# An antibody Fv against a PaaR repeat-containing protein

The target, a PaaR repeat-containing protein from Pseudomonadota: MPAVTLKGHMGSGHGCWPPRPNVEGESRFTVRGIPVHCQGHAWGAHTCPSIPETHASILAAGAPRFTVAGRQIGRIGDPVACGSTVAQGETRFTVGG

The starting Fv: VH: QVQLQESGPGLVKPSETLSLTCTVSGFFNEDDSWHWVRQAPGKGLEWLGVINYKGLTEYNTPFTSRLTISVDTSKNQFSLKLSSVTAADTAVYYCARRYLTAIDHWGQGTLVTVSS VL: EIVLTQSPDFQSVTPKEKVTITCRASQSVGYNLHWYQQKPDQSPKLLIKHAFALESGIPSRFSGSGSGTDFTLTINSLEAEDAATYYCQQDNDFPRTFGQGTKLEIK

Predicted structure:
């Protein structure tokens, strides 16, 4: 079962865009005082030096059956809209699909 | 709040060069990208190209031989030159900003007519 | 080049009805599909980014769904002010491309 991802946890990057953290979580639901990161929550900017694009993104999908404040909870392996995947999570807290 | 304004001649003769400038009010963020999009009368939107603050460009395929987009960060301006124009290039030309996620601000558009 | 094909090209609609517009991409764009509204004689306006995320200030009657190649814009209870042309746009690949547009008119 994939680990739940938290605000500030890292993505994988994609293509020439490097790994970067998400920047948003649900403040009403925390793990070790850190908000959980959910569907539609923001990912920070990252830049590819050879393409005229710096972009931010959002978590595109999370756990289909588990929501937090109406949003699917994010986990390692879940898709970021730009093409990254969630690469970091809290290993003590896992949610199946 | 970012505002964009297109300026340039509204009438251009066939075979000449269409030249437009977009002036950006607000700050010129290094994360922004600056786009040109046109719309022929009664037709849909056509993406022309993009430039960033470092001058990196991408152009739509049919325009690669005729289109030049440039940026002057000291003036908060970017520009379009489209050479060898024909009546098919008659359109409303929009400049637009993409900040991080999508194109979110558009100029009001300027009609450019290609006619003798 | 990724071709976006919208359906329908034109629709005459009645206020308060549900309206569905589709966008099909010639190859996958993931979630990098955005929706714009253009009213007559106006610039396009961003409605939905990343297939499903409503832009700030846009009424909640608008929603989007889909991923990959098949996308839908829904207006859940049409209002008269929603008469406009709607475009999907992808920024997954260069060149960026727009759908051909869907014009909605009020009956």
């Amino acid at each position: 079962m994939p680990a739940v991802t938290l605000k500030g946890h890292m993505g994988s990057g994609h293509g020439c865009w490097p790994p970067r953290p998400n920047v948003e979580g649900e403040s009403r639901f925390t793990v070790r005082g850190i908000p959980v990161h959910c569907q539609g929550h923001a990912w920070g900017a990252h830049t590819c030096p050879s393409i005229p694009e710096t972009h931010a993104s959002i978590l595109a999908a999370g756990a289909p059956r588990f929501t937090v404040a109406g949003r699917q909870i994010g986990r390692i392996g879940d898709p970021v809209a730009c093409g990254s995947t969630v690469a970091q999570g809290e290993t003590r807290f896992t949610v199946g699909g | 709040q970012v505002q964009l304004q297109e300026s340039g001649p509204g009438l251009v003769k066939p075979s000449e060069t269409l030249s437009l400038t977009c002036t950006v009010s607000g700050f010129f963020n290094e994360d922004d990208s600056w786009h040109w999009v046109r719309q022929a009368p009664g037709k849909g939107l056509e993406w022309l190209g993009v430039i960033n603050y470092k001058g990196l460009t991408e152009y739509n395929t049919p325009f690669t031989s005729r289109l030049t987009i440039s940026v002057d960060t000291s003036k908060n301006q970017f520009s379009l030159k489209l050479s060898s124009v024909t009546a098919a290039d008659t359109a409303v030309y929009y400049c637009a900003r993409r900040y991080l996620t999508a194109i979110d601000h558009w100029g009001q558009g300027t009609l450019v007519t290609v006619s003798s | 080049e990724i071709v976006l094909t919208q359906s329908p090209d034109f629709q005459s609609v009645t206020p308060k009805e549900k309206v569905t517009i589709t966008c099909r991409a010639s190859q996958s764009v993931g979630y990098n599909l955005h929706w714009y509204q253009q009213k007559p004689d106006q610039s396009p306006k961003l409605l939905i980014k990343h297939a499903f995320a409503l832009e700030s200030g846009i009424p909640s009657r608008f929603s989007g769904s889909g991923s990959g190649t098949d996308f839908t814009l829904t207006i859940n209870s049409l209002e008269a002010e929603d008469a406009a042309t709607y475009y999907c746009q992808q920024d997954n690949d260069f060149p960026r491309t727009f759908g051909q547009g869907t014009k909605l008119e009020i009956k």

Residues are numbered sequentially along each chain, not by an antibody scheme, and binder residues are marked VH or VL. All structures and outcomes here were computed from predictions of the interface, and none was measured.

The site ran along target P49 to A61 and took in target P79, A81 and C82. In the starting design, VH N52, L56 and E58 gathered around target P52, while VL F94 lay against target I51. Target E53 formed salt bridges with VH R98 and VL R96, with the like-charged VL D91 nearby. VH D31, L100 and T101 covered target T54 to A56, and VL Y31, H50 and F52 met a nonpolar patch of target I58, A60 and A81.

Each variant was built on the current lead, the best design up to that point, and compared with it.

## CDR-H3 and the CDR1 loops

When VH R98Y was applied, contact with the target was predicted to strengthen. The arginine had packed and formed a salt bridge with target E53, and had hydrogen-bonded to the backbone of target T54. The tyrosine hydrogen-bonded to target E53 and rested against both it and target H55. Elsewhere, packing was lost between VH T101 and target A56, and between VL H50 and target I58. The fit of a broad ring apparently outweighed the lost charge pair, and this variant became the current lead.

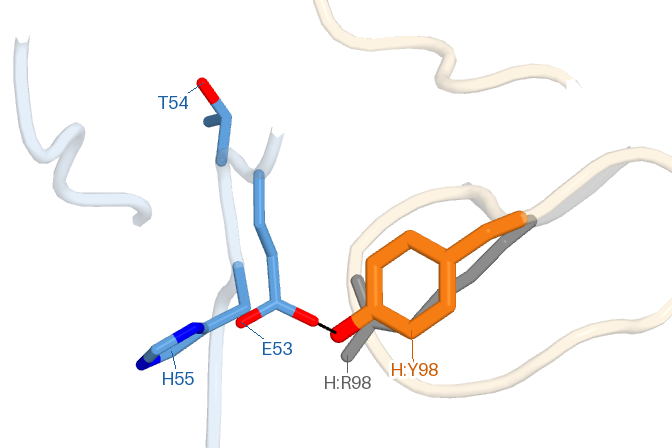
VH R98Y is shown with the old side chain in gray, the new one in orange, and target E53, T54 and H55 in blue. Dashes in these pictures mark polar contacts in a single prediction; the text goes by what most predictions agree on, which may be fewer bonds.

Our model suggested that VH D31T made little difference to recognition of the target. Threonine lay against target T54, as aspartate had. VH Y98 lost its hydrogen bond to target E53, and VH L100 lost its packing with target T54 and H55, which suggested that these contacts were dispensable. The edit was not kept.

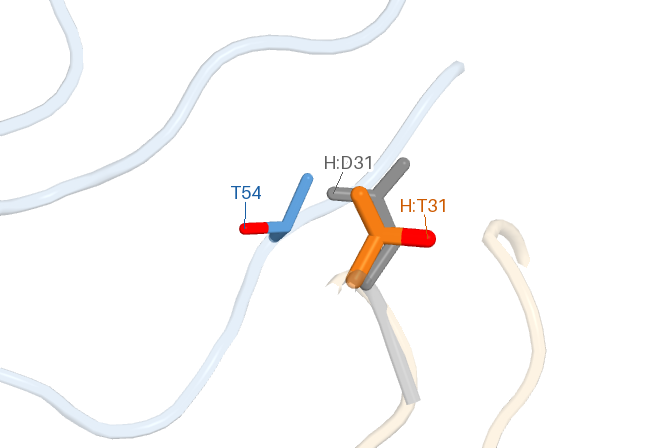
VH D31T is shown beside target T54.

It seemed that VH T101D + VL Y31G left predicted affinity far lower. VL Y31 had covered target A60, P79 and A81, whereas VH T101 had only grazed target A56. The variant could not be placed reliably on the target and was dropped. Glycine removed a whole ring from a nonpolar surface and aspartate put a charge near an alanine, so either edit could have been responsible.

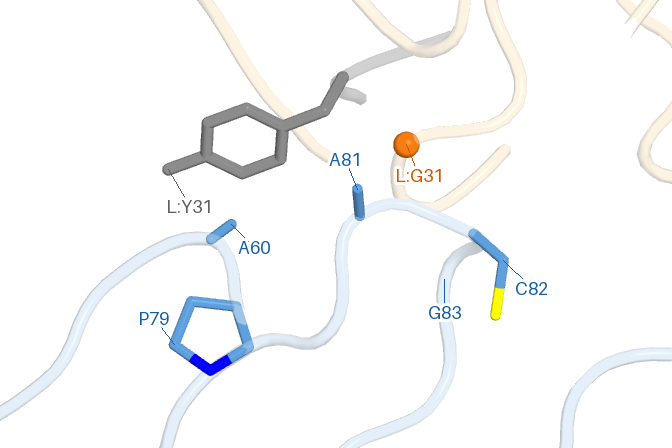
VL Y31G is shown with target A60, P79, A81, C82 and G83.

With VH Y98L applied, contact with the target was expected to weaken. Leucine only brushed target T54, replacing none of the tyrosine's contacts with target E53 and H55. VH L100 also came away from target T54, although VH T101 regained target A56 and VL H50 regained target I58. Hydrophobicity alone appeared insufficient here, perhaps because leucine lacks the ring's reach and flat face. The current lead kept its tyrosine.

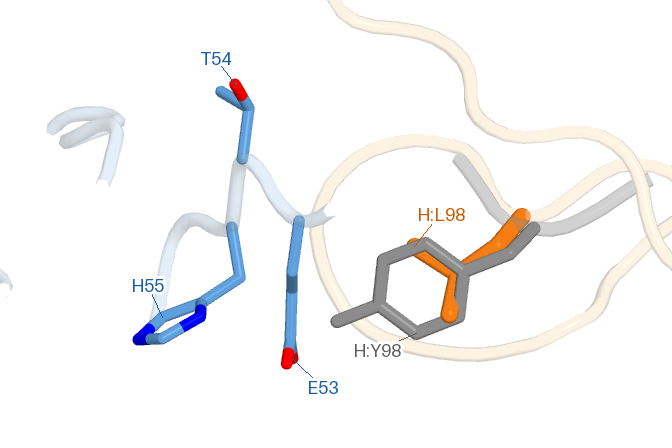
VH Y98L is shown with target E53, T54 and H55.

## Around target P52 and the VL contacts

Our model suggested that VH L56W + VL R96E severely hindered recognition. VH L56 had rested on target S50 and P52, and VL R96 had formed a salt bridge with target E53. No dependable arrangement of the complex emerged, and the pair was discarded. Glutamate would plausibly repel target E53, especially with VL D91 nearby, but the bulk of tryptophan could also have contributed.

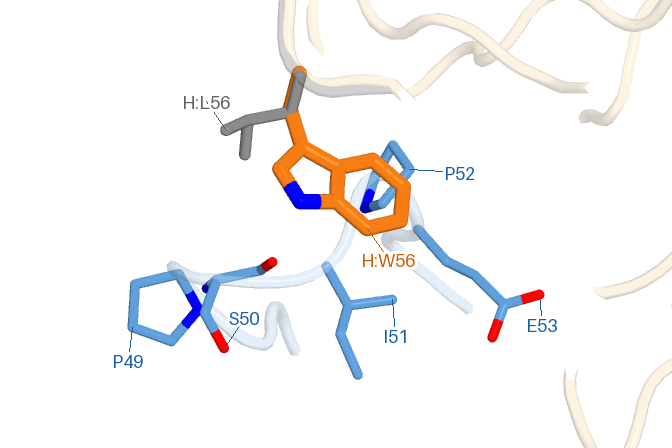
VH L56W is laid onto the earlier design's pose beside target P49 to E53.

It appeared that VH N52Y + VH L100K left modelled affinity much lower. VH N52 had touched target P52, while VH L100 had lain along target T54 to A56 and shared a backbone hydrogen bond with the last of these. The variant's position on the target was uncertain, and it was set aside. Tyrosine may have crowded the proline, or lysine may have brought a charge where it was poorly accommodated.

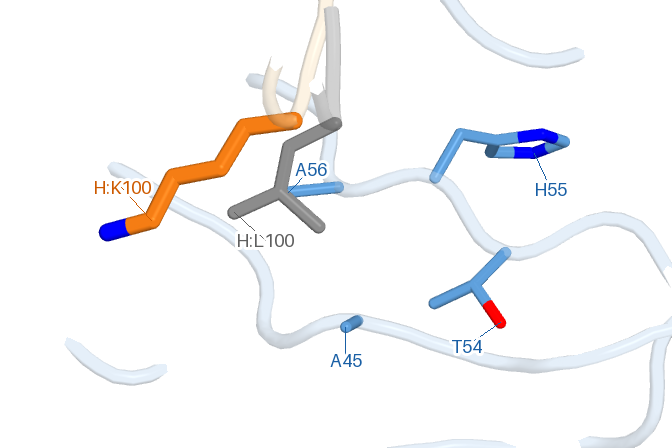
VH L100K is shown with target A45, T54, H55 and A56.

When VL F94Y was applied, contact with the target was predicted to persist essentially unchanged. Both rings leaned on target I51, and the added hydroxyl found no partner on the target, which probably explained the lack of effect. The current lead stayed as it was.

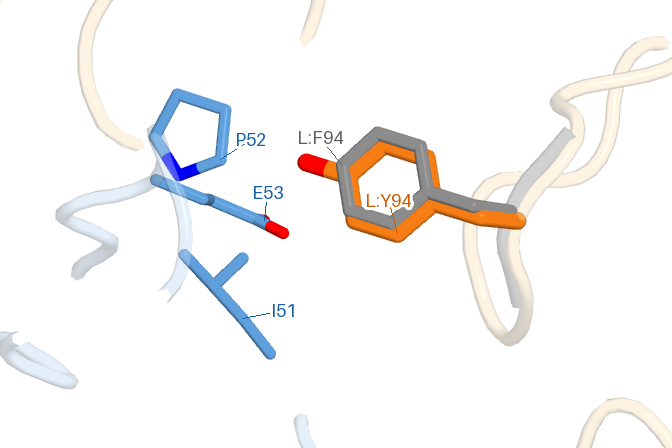
VL F94Y is shown with target I51, P52 and E53.

The modelling suggested that VH V50T + VL N32T greatly impaired recognition. VH V50 had made only glancing contact with target P52, while VL N32 had hydrogen-bonded to the backbone of target C82. The variant gave no trustworthy complex and was not kept. The shorter threonine in VL may have failed to reach that backbone, and the one in VH added polarity near a proline ring, but the two effects could not be separated.

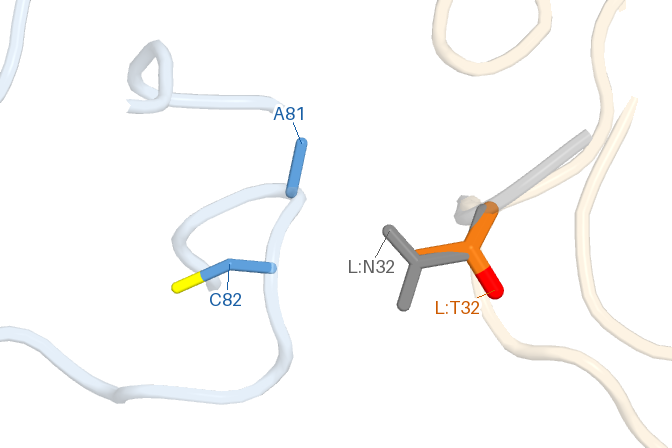
VL N32T is laid onto the earlier design's pose beside target A81 and C82.

It seemed that VH D31V + VH E58R left predicted affinity higher. Each new side chain kept its predecessor's partner, valine against target T54 and arginine against target P52. VH L56 gained target I51, while VH Y98 lost its hydrogen bond to target E53 and VH L100 its packing with target T54. Removing two negative charges may have eased the approach to target E53, though neither edit could be credited alone. Both were carried into the current lead.

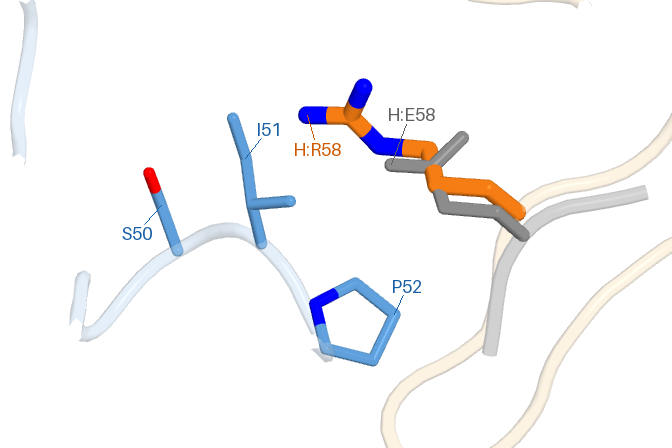
VH E58R is shown with target S50, I51 and P52.

## The CDR2 loops and target E53 to A60

Once VL F52V was applied, contact with the target was expected to weaken. Phenylalanine had spanned target I58 and A60, whereas valine scarcely reached target I58. This nonpolar patch seemed to need a side chain large enough to cover it, and the phenylalanine stayed.

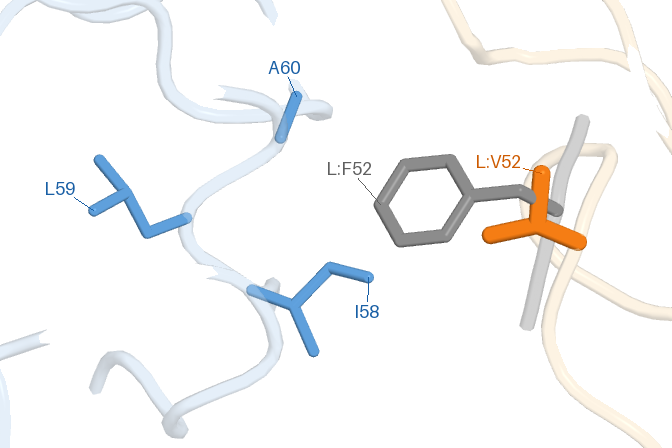
VL F52V is shown with target I58, L59 and A60.

Our model suggested that VH Y98R, a return to the starting residue, strongly hindered recognition. Arginine recovered the salt bridge with target E53 and the hydrogen bond to the backbone of target T54, but gave up target H55. As in the first variant, ring packing seemed more valuable than the charge pair, possibly because burying a charge means stripping away its water. The reversion was rejected.

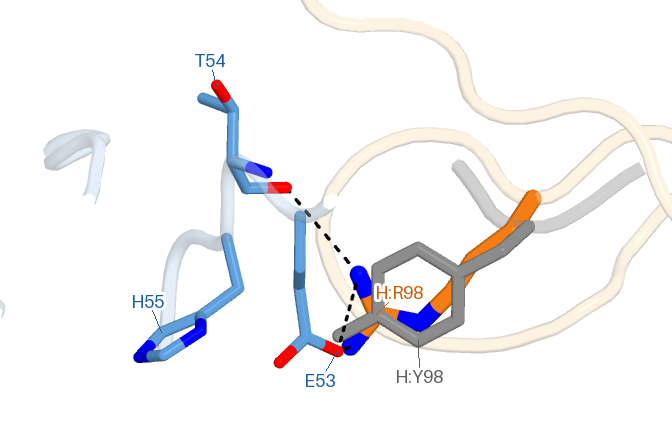
VH Y98R is shown with target E53, T54 and H55.

It appeared that VH I51P left computed affinity far lower. The isoleucine had hardly touched target P52, so direct contact did not explain why the variant lacked a reliable placement. Proline restricts the backbone and has no amide hydrogen, and it may have distorted the support for CDR-H2. The edit was dropped.

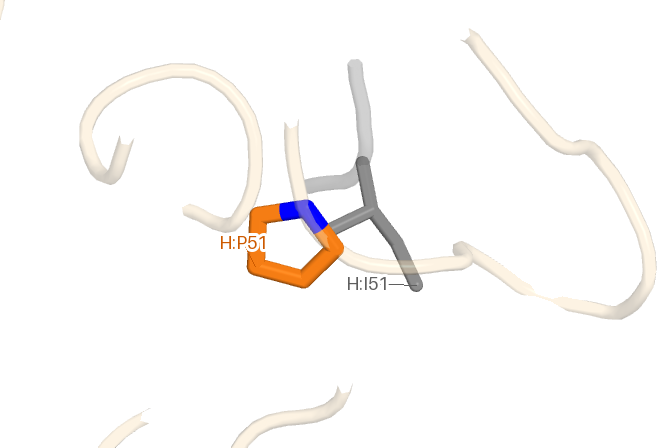
VH I51P is shown with no target residue close enough to be drawn.

When VH Y98W + VH L100V was applied, contact with the target was predicted to weaken sharply. VH Y98 had rested on target E53 and H55, and VH L100 had held target A56 through packing and a backbone hydrogen bond. The new complex was too uncertain to interpret, and neither edit was kept. Tryptophan may have been too large, or the β-branched valine may have disturbed the backbone pairing.

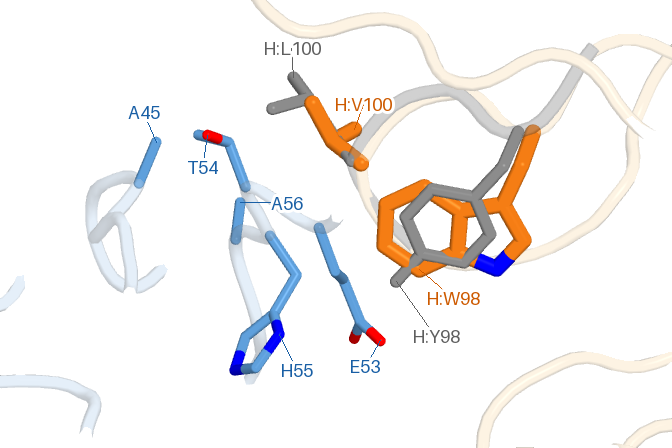
VH Y98W + VH L100V is shown with target A45 and E53 to A56.

Our model suggested that VH N52L + VL H50Y greatly hindered recognition. Where histidine had met only target A81, tyrosine added target S57 and I58 and a hydrogen bond to the backbone of target A56. VL F52 also gained target Q39 and G40, and VH T101 gained target A56.

Across the interface, however, the new leucine barely reached target P52, on which the asparagine had packed. VH L56 lost target S50 and I51, and VH R58 lost target P52. The gains apparently could not repay this loosening of CDR-H2, whichever edit caused it, and the variant was discarded.

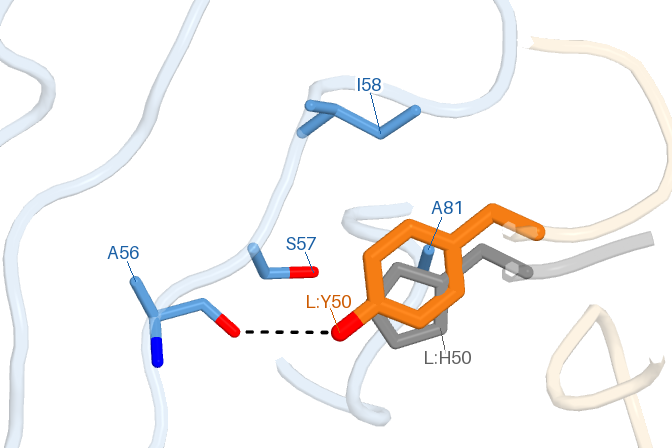
VL H50Y is shown with target A56, S57, I58 and A81.

## The CDR3 loops and target S50 to A56

It seemed that VH L100N left predicted affinity lower. Asparagine kept both the backbone hydrogen bond and the packing with target A56, so the contacts did not explain the decline. A polar amide may simply have been costlier to bury than leucine, which remained in the current lead.

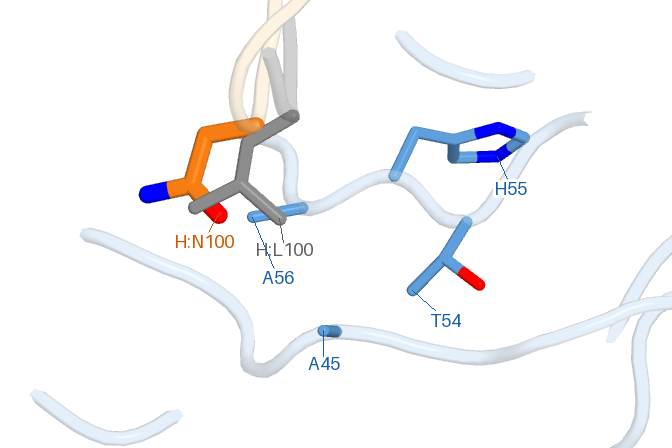
VH L100N is shown with target A45, T54, H55 and A56.

With VH A102G + VL F94V applied, contact with the target was expected to strengthen. Neither residue at VH position 102 touched the target steadily, and valine met target I51 as phenylalanine had. The gains lay elsewhere: VH S33 hydrogen-bonded to the backbone of target P52, and VH T101 settled against target A56. Smaller residues may have let the loops seat more closely, although the share of each edit was unknown. Both entered the current lead.

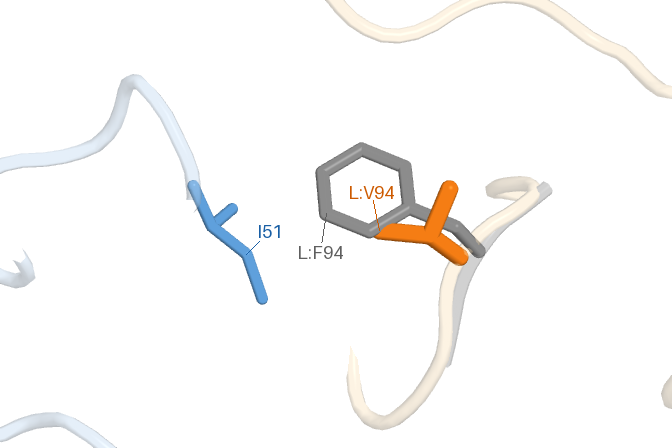
VL F94V is shown beside target I51.

The modelling suggested that VH R58Y + VH Y98K severely hindered recognition. In the current lead, VH R58 had packed against target P52 and hydrogen-bonded to the backbone of target S50, and tyrosine kept only the packing. Lysine traded the ring contacts of VH Y98 for a salt bridge with target E53.

VH S33 and L100 gained packing but lost their hydrogen bonds to the target backbone, and VH L56 lost target I51. The result was consistent with the earlier preference for tyrosine over a cation at VH position 98, but did not isolate it. Neither edit was kept.

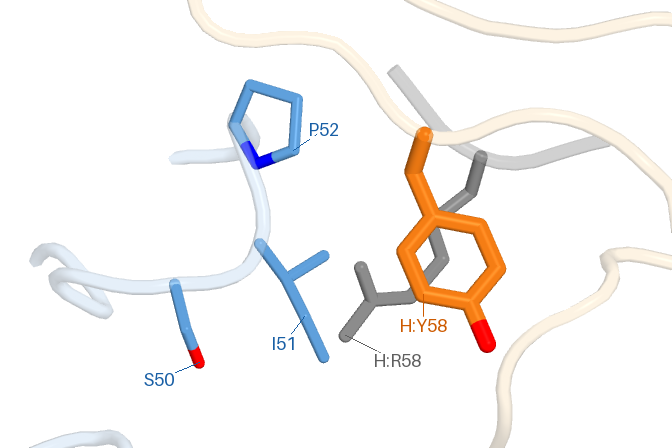
VH R58Y is shown with target S50, I51 and P52.

## The whole interface

The best design carried VH D31V + VH E58R + VH R98Y + VH A102G + VL F94V. Its interface was modelled with confidence, and it was predicted to bind far better than the start.

Its sequence: VH: QVQLQESGPGLVKPSETLSLTCTVSGFFNEVDSWHWVRQAPGKGLEWLGVINYKGLTRYNTPFTSRLTISVDTSKNQFSLKLSSVTAADTAVYYCARYYLTGIDHWGQGTLVTVSS VL: EIVLTQSPDFQSVTPKEKVTITCRASQSVGYNLHWYQQKPDQSPKLLIKHAFALESGIPSRFSGSGSGTDFTLTINSLEAEDAATYYCQQDNDVPRTFGQGTKLEIK

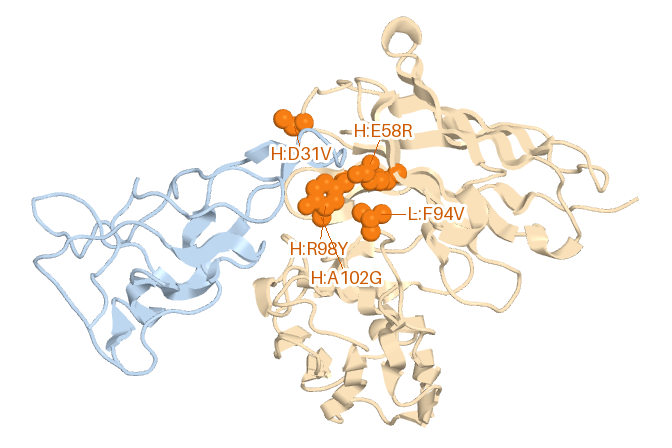
The final complex is shown with the target in pale blue, the binder in pale orange, and the side chains that differ from the start as orange spheres.

At the centre of the site, the predictions favored tyrosine at VH position 98, lying on target E53 and H55 while VL R96 supplied the salt bridge. Single edits also supported a large aromatic at VL position 52, over target I58 and A60, and leucine rather than asparagine at VH position 100, whose backbone paired with target A56.

Evidence for the flanks came mostly from paired edits and was less certain. The favored design enclosed target S50 to P52 with VH S33, V50, N52, L56 and R58, combining nonpolar packing with hydrogen bonds to the target backbone. It kept the ring of VL Y31 on target A60, P79 and A81, and the amide of VL N32 at target C82. Small residues sufficed at VH positions 31 and 102 and VL position 94.

The predictions argued against arginine or leucine at VH position 98, a small side chain at VL position 52, proline at VH position 51 and, more tentatively, added negative charge near target E53. Overall, they favored keeping both flanks seated over gaining a salt bridge or extra contacts on one side.